Engineer: The target is a Streptomyces protein containing a peptidase M10 metallopeptidase domain: MIVTMTALGAGIGHAQRPSAAAPAAPCADPADRETRGRSSVDGKELLWEDDSKYNDALRWAVGKWYQKSGALSRVRIAPDNASSVNDLEWRDEASTRNHLGRWAPHPGVDHIYFNTRRLDKAPFNTRDAWRSTAVHELGHALGLCHKSDRILSIMWRLQPAQHPLQSPTEIDKANYRKLWG

The starting design is a 63-residue minibinder: MIIITLELPAKDADNEKLNEKFEKAAEKVKEALEKNGYKVVMQGAADPLGDDDPVTFRAIIII

Here is the predicted structure of the unmutated complex.
């Protein structure tokens, strides 16, 4: 176990409200790609099936990333039905790694996993943390990459346990628009 | 702002017993700081880090 202590000056760094047309922001890691090809979207639809116990969180995330009109209307996100083949499955896993969730491509159907080992224990055993995790992972399913913690974004690599973001920000909407129109 | 980072090396990341000790240590760090009047924001990784990256908890102390 390694313990490192760092003291920094005062200030919680996040972007103040951007101007009315926020520009798209780059990936935190310049080696990453923010692309349609790293997504679960097919034909501007993302059809999902639910195999997770975090039902409030995943439905919250769908509602936050898809509205019939406005900025987040380019990719329809909807549950599959008897006559459709889903693009995404919400699932649970238990992993000793400290990730809260993950989006993972698979042949056929991609997965979003909730990590029960982290999400069912303090400090992330809250509705808000589960919702934030679901919104973040669905962002990956839409092709978004991680963003610097100096940028106000749902796509941070590190999620705060207290008062996490639970919705796409204006910058996240700009990144989405760059990908989907 | 003060940042305390706790890391479990990547080589130990799949060891259940070491992970339990790591989790308890992180919780005790948070508890000790709160008992001394600090406001603490805990952070964890949203997604898997790379295979060589440690398991990480971060405590951000707001002063």
């Amino acid at each position: 176990m390694i313990v490192t202590m760092t003291a920094l000056g005062a200030g919680i760094g996040h972007a103040q409200r951007p101007s009315a047309a926020a520009p798209a922001a780059p990936c935190a890691d310049p080696a990453d790609r923010e692309t349609r090809g790293r997504s679960s979207v097919d034909g501007k639809e993302l059809l999902w099936e639910d195999d997770s116990k975090y039902n409030d969180a995943l439905r919250w995330a769908v509602g936050k990333w898809y509205q019939k009109s406005g900025a987040l209307s380019r990719v329809r996100i909807a549950p599959d039905n008897a006559s459709s083949v889903n693009d995404l499955e919400w699932r649970d896993e238990a992993s000793t790694r400290n990730h809260l969730g993950r989006w993972a491509p698979h042949p056929g159907v991609d997965h979003i996993y909730f990590n029960t080992r982290r999400l069912d224990k303090a400090p992330f055993n809250t509705r808000d943390a589960w919702r934030s995790t679901a919104v973040h992972e669905l962002g990956h399913a839409l092709g978004l990459c991680h963003k610097s913690d100096r940028i106000l974004s749902i796509m941070w690599r590190l999620q705060p346990a207290q008062h996490p973001l639970q919705s796409p920000t204006e910058i996240d909407k700009a990144n989405y628009r760059k990908l989907w129109g | 702002m003060i940042i305390i980072t706790l890391e479990l090396p990547a080589k130990d990341a799949d060891n259940e017993k070491l992970n339990e000790k790591f989790e308890k240590a992180a919780e005790k760090v948070k508890e000790a700081l709160e008992k001394n009047g600090y406001k603490v924001v805990m952070q964890g990784a949203a997604d898997p880090l790379g295979d060589d990256d440690p398991v990480t908890f971060r405590a951000i102390i707001i002063i």

Where do they meet?

Analyst: The binder's first strand pairs with the target's N-terminal strand, and its helix faces target R117 and R118. Its second strand and the following loop run between target L100 and Q159, reaching H136, E137, H140 and H146, a typical zinc-binding motif. All structures here are computed, as is every verdict on whether binding rises, falls or holds; nothing is measured.

Engineer: Take the best design so far as the baseline. Would a mutant with I3V and L49K be predicted to bind less well?

Analyst: Yes, far less well, with no reliable docking. In the baseline, binder I3 pairs its backbone with target T6, and binder L49 only grazes target R157. Lysine might be repelled by that arginine, but neither change is isolated.

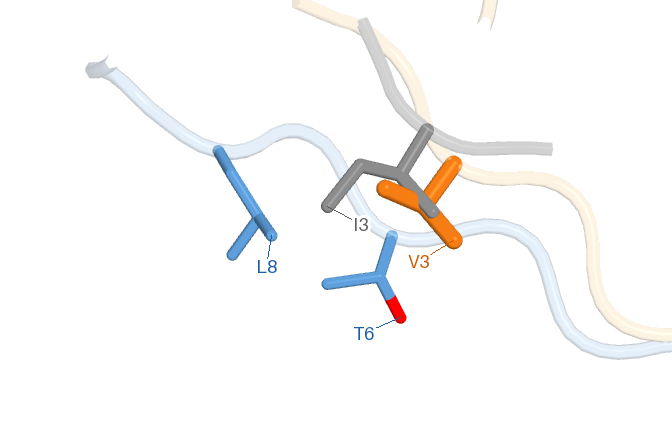
I3V near target T6 and L8, with the old side chain gray, the new one orange and target residues blue. Only one of the repeated predictions is pictured each time, with dashes for its possible hydrogen bonds; the discussion ignores those that don't recur across predictions.

Engineer: Do D47F and T56Y bring stronger predicted binding?

Analyst: No, it weakens greatly, and the placement becomes uncertain. Binder D47 hydrogen-bonds to target H136, H140 and H146, which phenylalanine cannot do. Binder T56 bonds to target N98 through its backbone, so the aspartate seems the likelier loss.

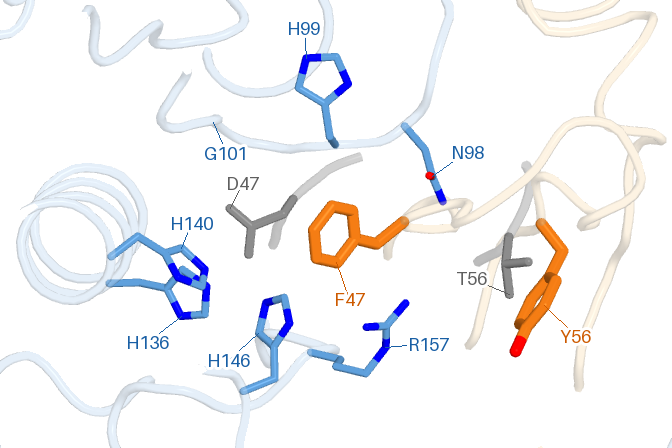
D47F and T56Y laid onto the baseline pose, near target N98, H136, H140 and H146.

Engineer: Are F22Y and E23I harmful or helpful to the modelled complex?

Analyst: Neither; roughly neutral, so the baseline stays. Either ring at binder position 22 rests against target M1. In the helix, isoleucine gives up E23's salt bridges to target R117, R118 and K121, suggesting that these are dispensable or offset by new packing along the first strand.

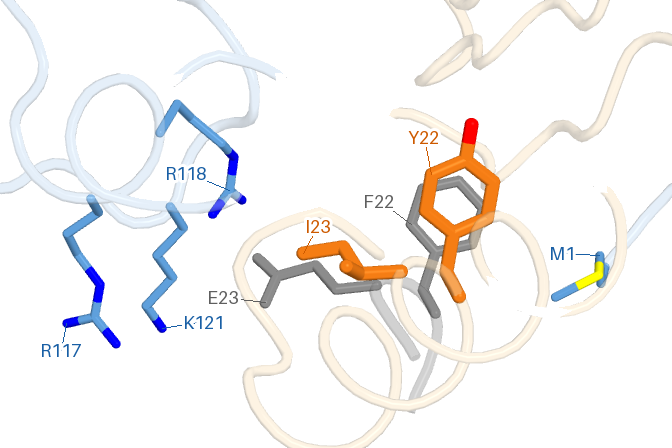
E23I and F22Y beside target M1, R117, R118 and K121.

Engineer: I3L with D47Y: keep or toss, for predicted binding?

Analyst: Toss; it worsens sharply, and no dependable complex emerges. A bulky ring again replaces the aspartate among the target histidines, where it may not fit. The first-strand change could also contribute.

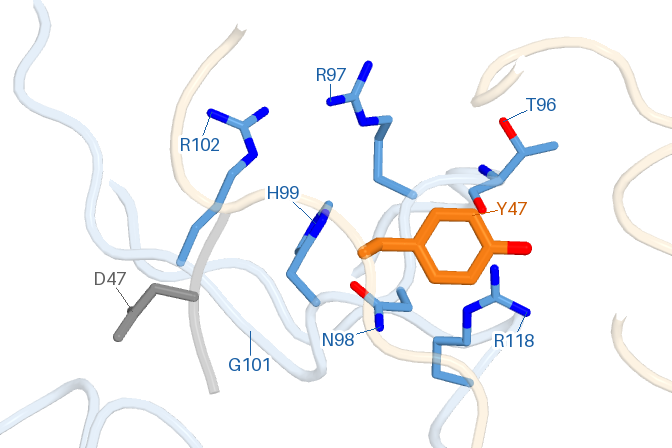
D47Y laid onto the baseline pose, near target H99, G101 and R102.

Engineer: Would the K21I, A45L mutant be expected to bind less well than the baseline?

Analyst: No, about as well, and it isn't adopted. Binder position 21 only brushes target M1 either way. Leucine at 45, in the second strand, keeps the backbone bond to target L100 and adds contact with H99 and L158, but the binder loses contacts at target T96.

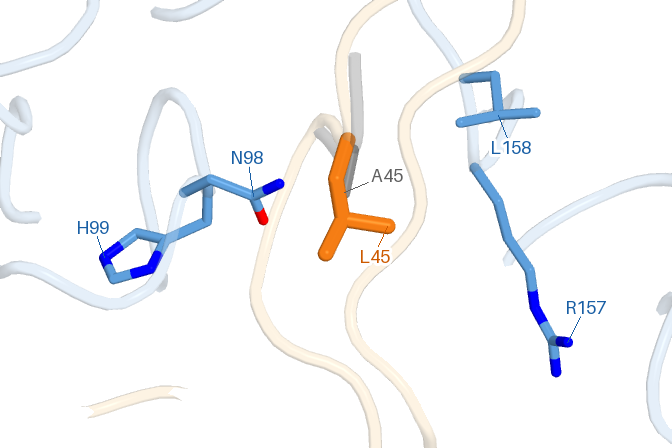
A45L among target N98, H99, R157 and L158.

Engineer: Do M1V and R58A strengthen computed binding?

Analyst: No; it matches the baseline, which stands. The binder's first residue loses its backbone pairing with target L8, and alanine in the third strand loses R58's contact with target L158. Neither contact appears essential.

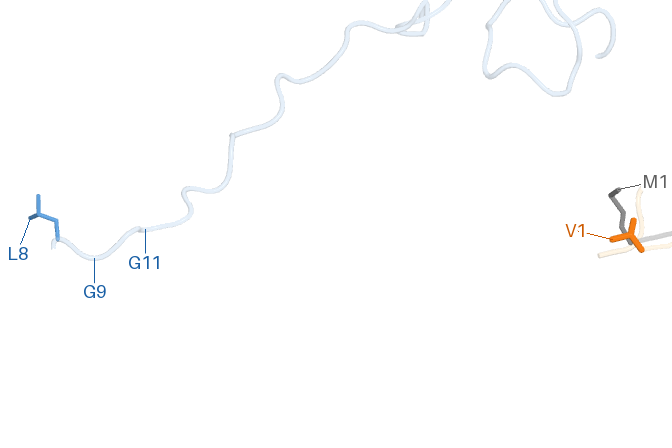
M1V near target L8, G9 and G11.

Engineer: Are V41N and G44N predicted to harm or help?

Analyst: They help, and this mutant becomes the baseline. Both lie in the second strand. Binder V41 leaned on target P160, whereas asparagine hydrogen-bonds to the backbone of target A161 and Q162. Binder N44 keeps glycine's backbone pairing with target Q159, adds hydrogen bonds to R118 and the N98 backbone, and nestles against L100 and F124. Short amides plausibly suit these exposed backbone groups, though the credit can't be divided.

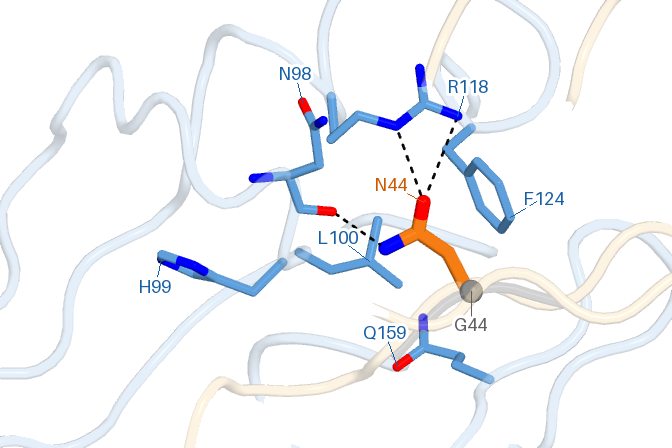
G44N among target N98, L100, R118, F124 and Q159.

Engineer: E20R with Q43N: keep or toss, going by the prediction?

Analyst: Toss; binding is expected to be much weaker. Binder E20 lay at the edge of target R117, and arginine there makes no lasting contact, perhaps through repulsion. Shortening binder Q43 retains target Q159 and P160 but loses L158. Binder E23's salt bridge to R117 also goes.

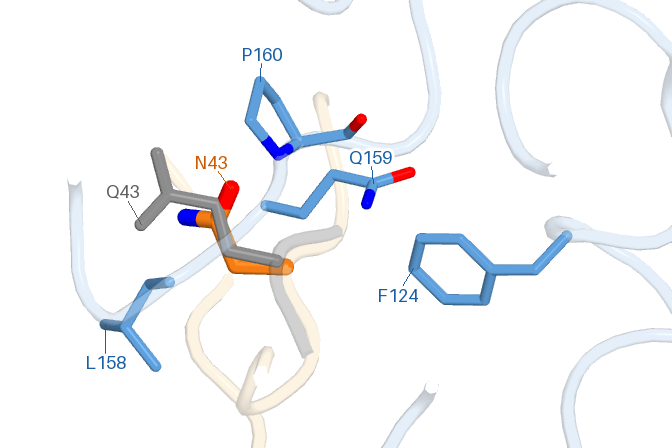
Q43N beside target F124, L158, Q159 and P160.

Engineer: Would the N44M, V55W mutant be predicted to bind less well?

Analyst: Yes, less well, despite broader contact. Tryptophan in the third strand covers target R97, N98 and H99, which valine hardly reached. Methionine fills the space by target L100 and F124 but loses asparagine's hydrogen bonds to N98 and R118. Extra bulk may be a poor substitute for that polar fit.

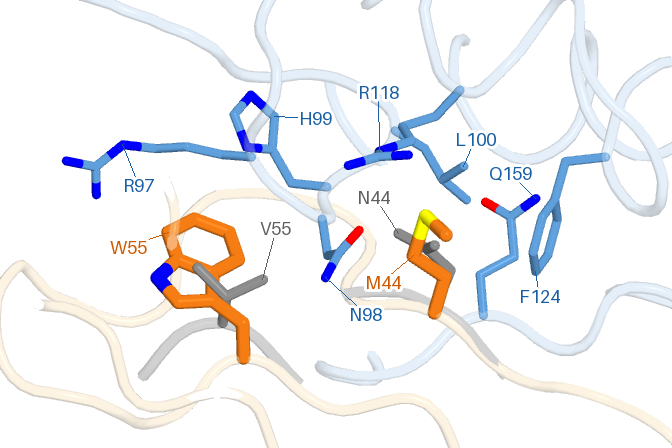
N44M and V55W near target R97, N98, H99, L100, R118 and F124.

Engineer: Do N19E and V55H give stronger modelled binding?

Analyst: No, far weaker, with no trustworthy arrangement. Binder N19, in the helix, sits against target T96 and hydrogen-bonds to N98, while binder V55 skims the same target loop. Larger residues might crowd it, but either change could be responsible.

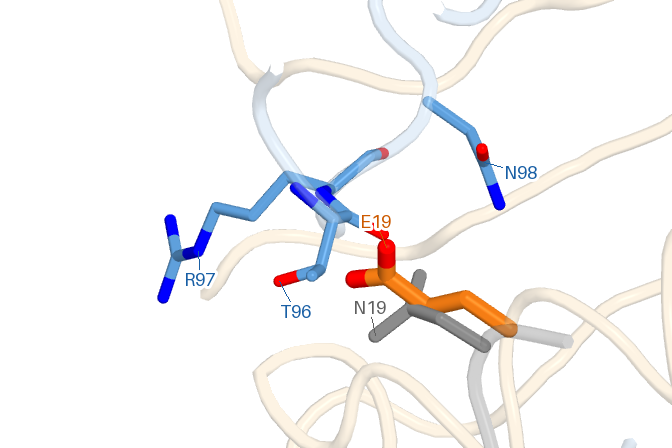
N19E laid onto the baseline pose, near target T96, R97 and N98.

Engineer: Are V40T and D47S harmful or helpful in the prediction?

Analyst: Neither, so the baseline is unchanged. Binder T40 gains a backbone hydrogen bond to target Q162. Serine at 47 keeps the bonds to the target histidines and replaces an awkward like-charge approach to target E137 with a hydrogen bond. A small polar group seems sufficient here, even without charge.

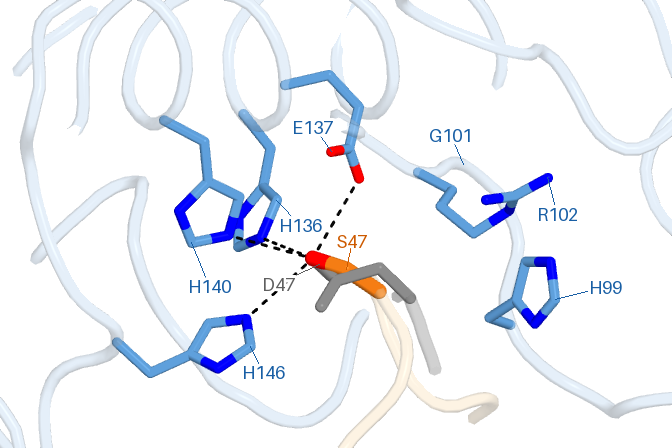
D47S among target H136, E137, H140 and H146.

Engineer: E16L with F57M: keep or toss, for computed binding?

Analyst: Keep; it improves greatly, giving a new baseline. Binder E16 touched target T96, and leucine lies against both T96 and R117, plausibly using their nonpolar portions. In the third strand, methionine has less contact with target R118 than phenylalanine had. Some first-strand pairing also drops out, so the contacts don't fully explain a gain this large.

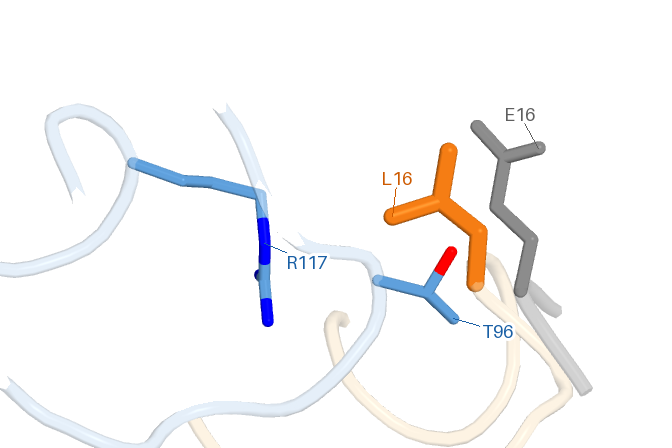
E16L beside target T96 and R117.

Engineer: Would the I3Y, D14Y mutant be expected to bind less well than that baseline?

Analyst: Yes, much less well. Binder Y3 restores backbone pairing with target T6 and touches L8. In the loop before the helix, binder Y14 trades a salt bridge with target R97 for a hydrogen bond and packing. Binder N44 also loses its bond to the target N98 backbone. Those polar losses may outweigh the gains.

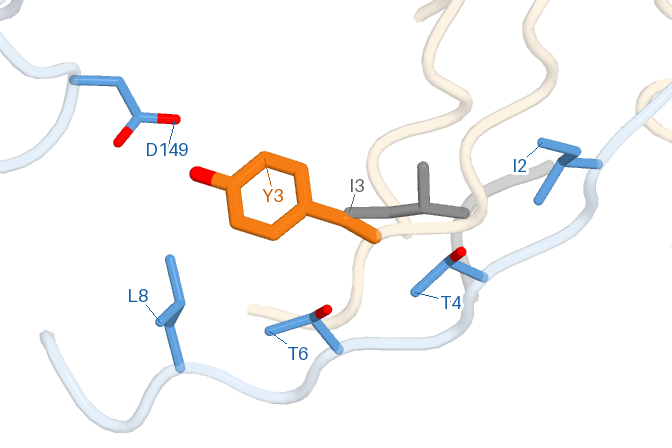
I3Y near target T4, T6 and L8.

Engineer: Do M42V and D47L bring stronger predicted binding?

Analyst: No, it falls steeply, and the binder finds no convincing position. Binder M42 pairs its backbone with target A161, which valine could in principle preserve. Leucine at 47 cannot hydrogen-bond to the target histidines through its side chain. That fits a need for something small and polar, although every substitution there comes with a second change.

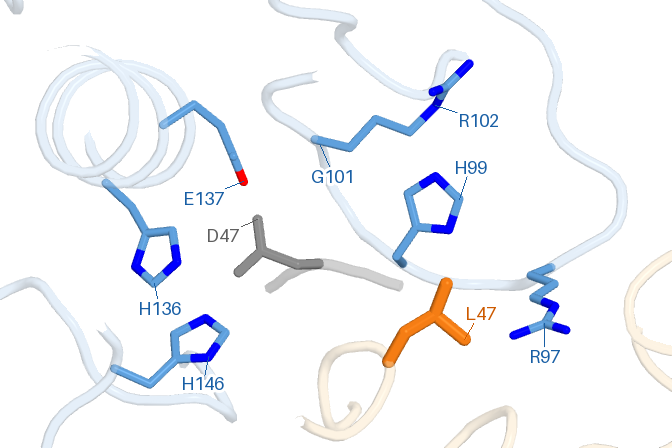
D47L laid onto the baseline pose, near target R102, H136, E137 and H146.

Engineer: Are I2G and N19G harmful or helpful to the computed complex?

Analyst: Very harmful; the docking becomes unreliable. Binder I2 has no persistent target contact here, and binder N19 only skirts target residues 96 to 98 and R117, so lost contacts explain little. Glycine's flexibility may unsettle the binder's own strand and helix.

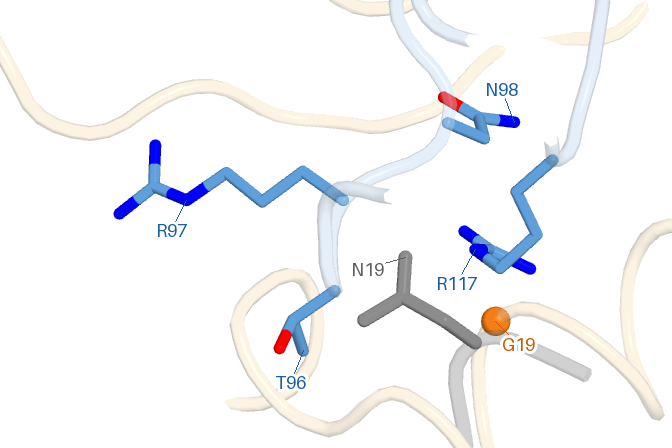
N19G laid onto the baseline pose, near target T96, R97, N98 and R117.

Engineer: A32L with N41K: keep or toss, on the prediction?

Analyst: Toss; predicted binding is far worse. Binder position 32, in the helix, stays clear of the target either way. Lysine at 41 loses asparagine's hydrogen bonds to the backbone of target A161 and Q162. That is the likelier cause, though leucine could disturb the binder's fold.

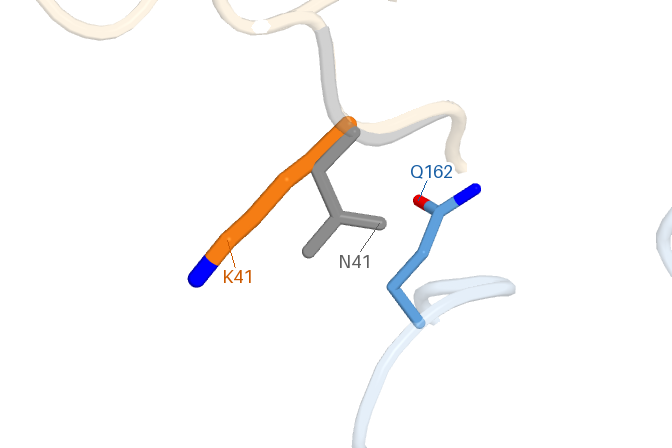
N41K beside target Q162, with the old binder laid onto the new pose.

Engineer: Would the A45P, D53E mutant be predicted to bind less well?

Analyst: No, it would bind better, and it becomes the baseline. Binder P45 retains the backbone bond to target L100 and adds contact with N98, H99 and L158. Loop residue 53 forms a salt bridge with target R157 as either acid. Leucine made similar contacts at 45 in a neutral mutant, so proline's rigidity may matter, but so may the longer acid or the different baseline.

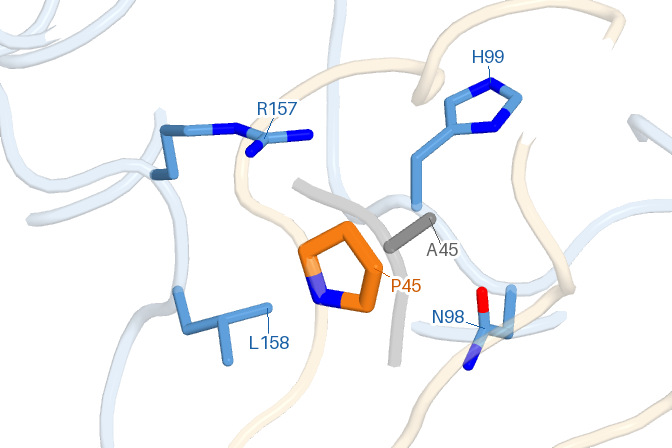
A45P among target N98, H99, R157 and L158.

Engineer: Do T5L and E7Q strengthen modelled binding?

Analyst: No, it weakens. Binder T5 and E7 pair their backbones with target T4 and I2, and both pairings disappear. Side chains can evidently influence backbone pairing, perhaps by altering how the strand sits.

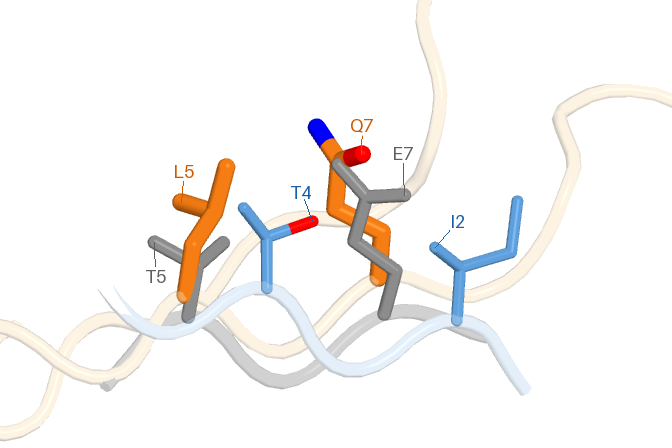
T5L and E7Q opposite target I2 and T4.

Engineer: Which design comes out best overall?

Analyst: The one carrying E16L, V41N, G44N, A45P, D53E and F57M. It is predicted to bind far better than the start, with a confidently modelled interface: MIIITLELPAKDADNLKLNEKFEKAAEKVKEALEKNGYKVNMQNPADPLGDDEPVTMRAIIII

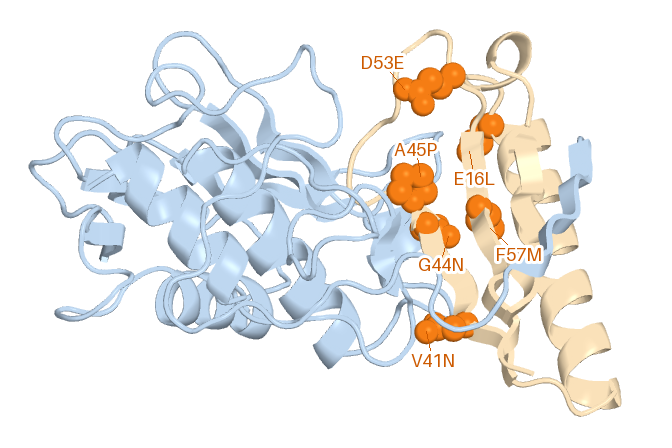
The final complex, with the target pale blue, the binder pale orange and side chains that differ from the start as orange spheres.

Engineer: What does this target want from a binder?

Analyst: The predictions favor an interface centered on binder positions 41 to 47, with backbone bonds to target L100, G101, R157, Q159 and A161. They favor asparagines at 41 and 44 to bond with the target's backbone, glutamine at 43 to reach target L158, and proline at 45. Position 47 suits a small polar residue, aspartate or serine, among the target histidines.

Around that center, they favor leucine at binder 16 against target T96 and R117, together with methionine at 57, and acids at 14 and 53 facing target R97 and R157. Retaining binder T5 and E7 appears to support pairing with the target's N-terminal strand. Since changes come in pairs, these individual preferences are inferences.

The predictions disfavor aromatic or greasy residues at binder 47, large rings at 55, glycines at 2 and 19, and new positive charges near target arginines. They also warn against giving up well-placed polar bonds merely to add contact area.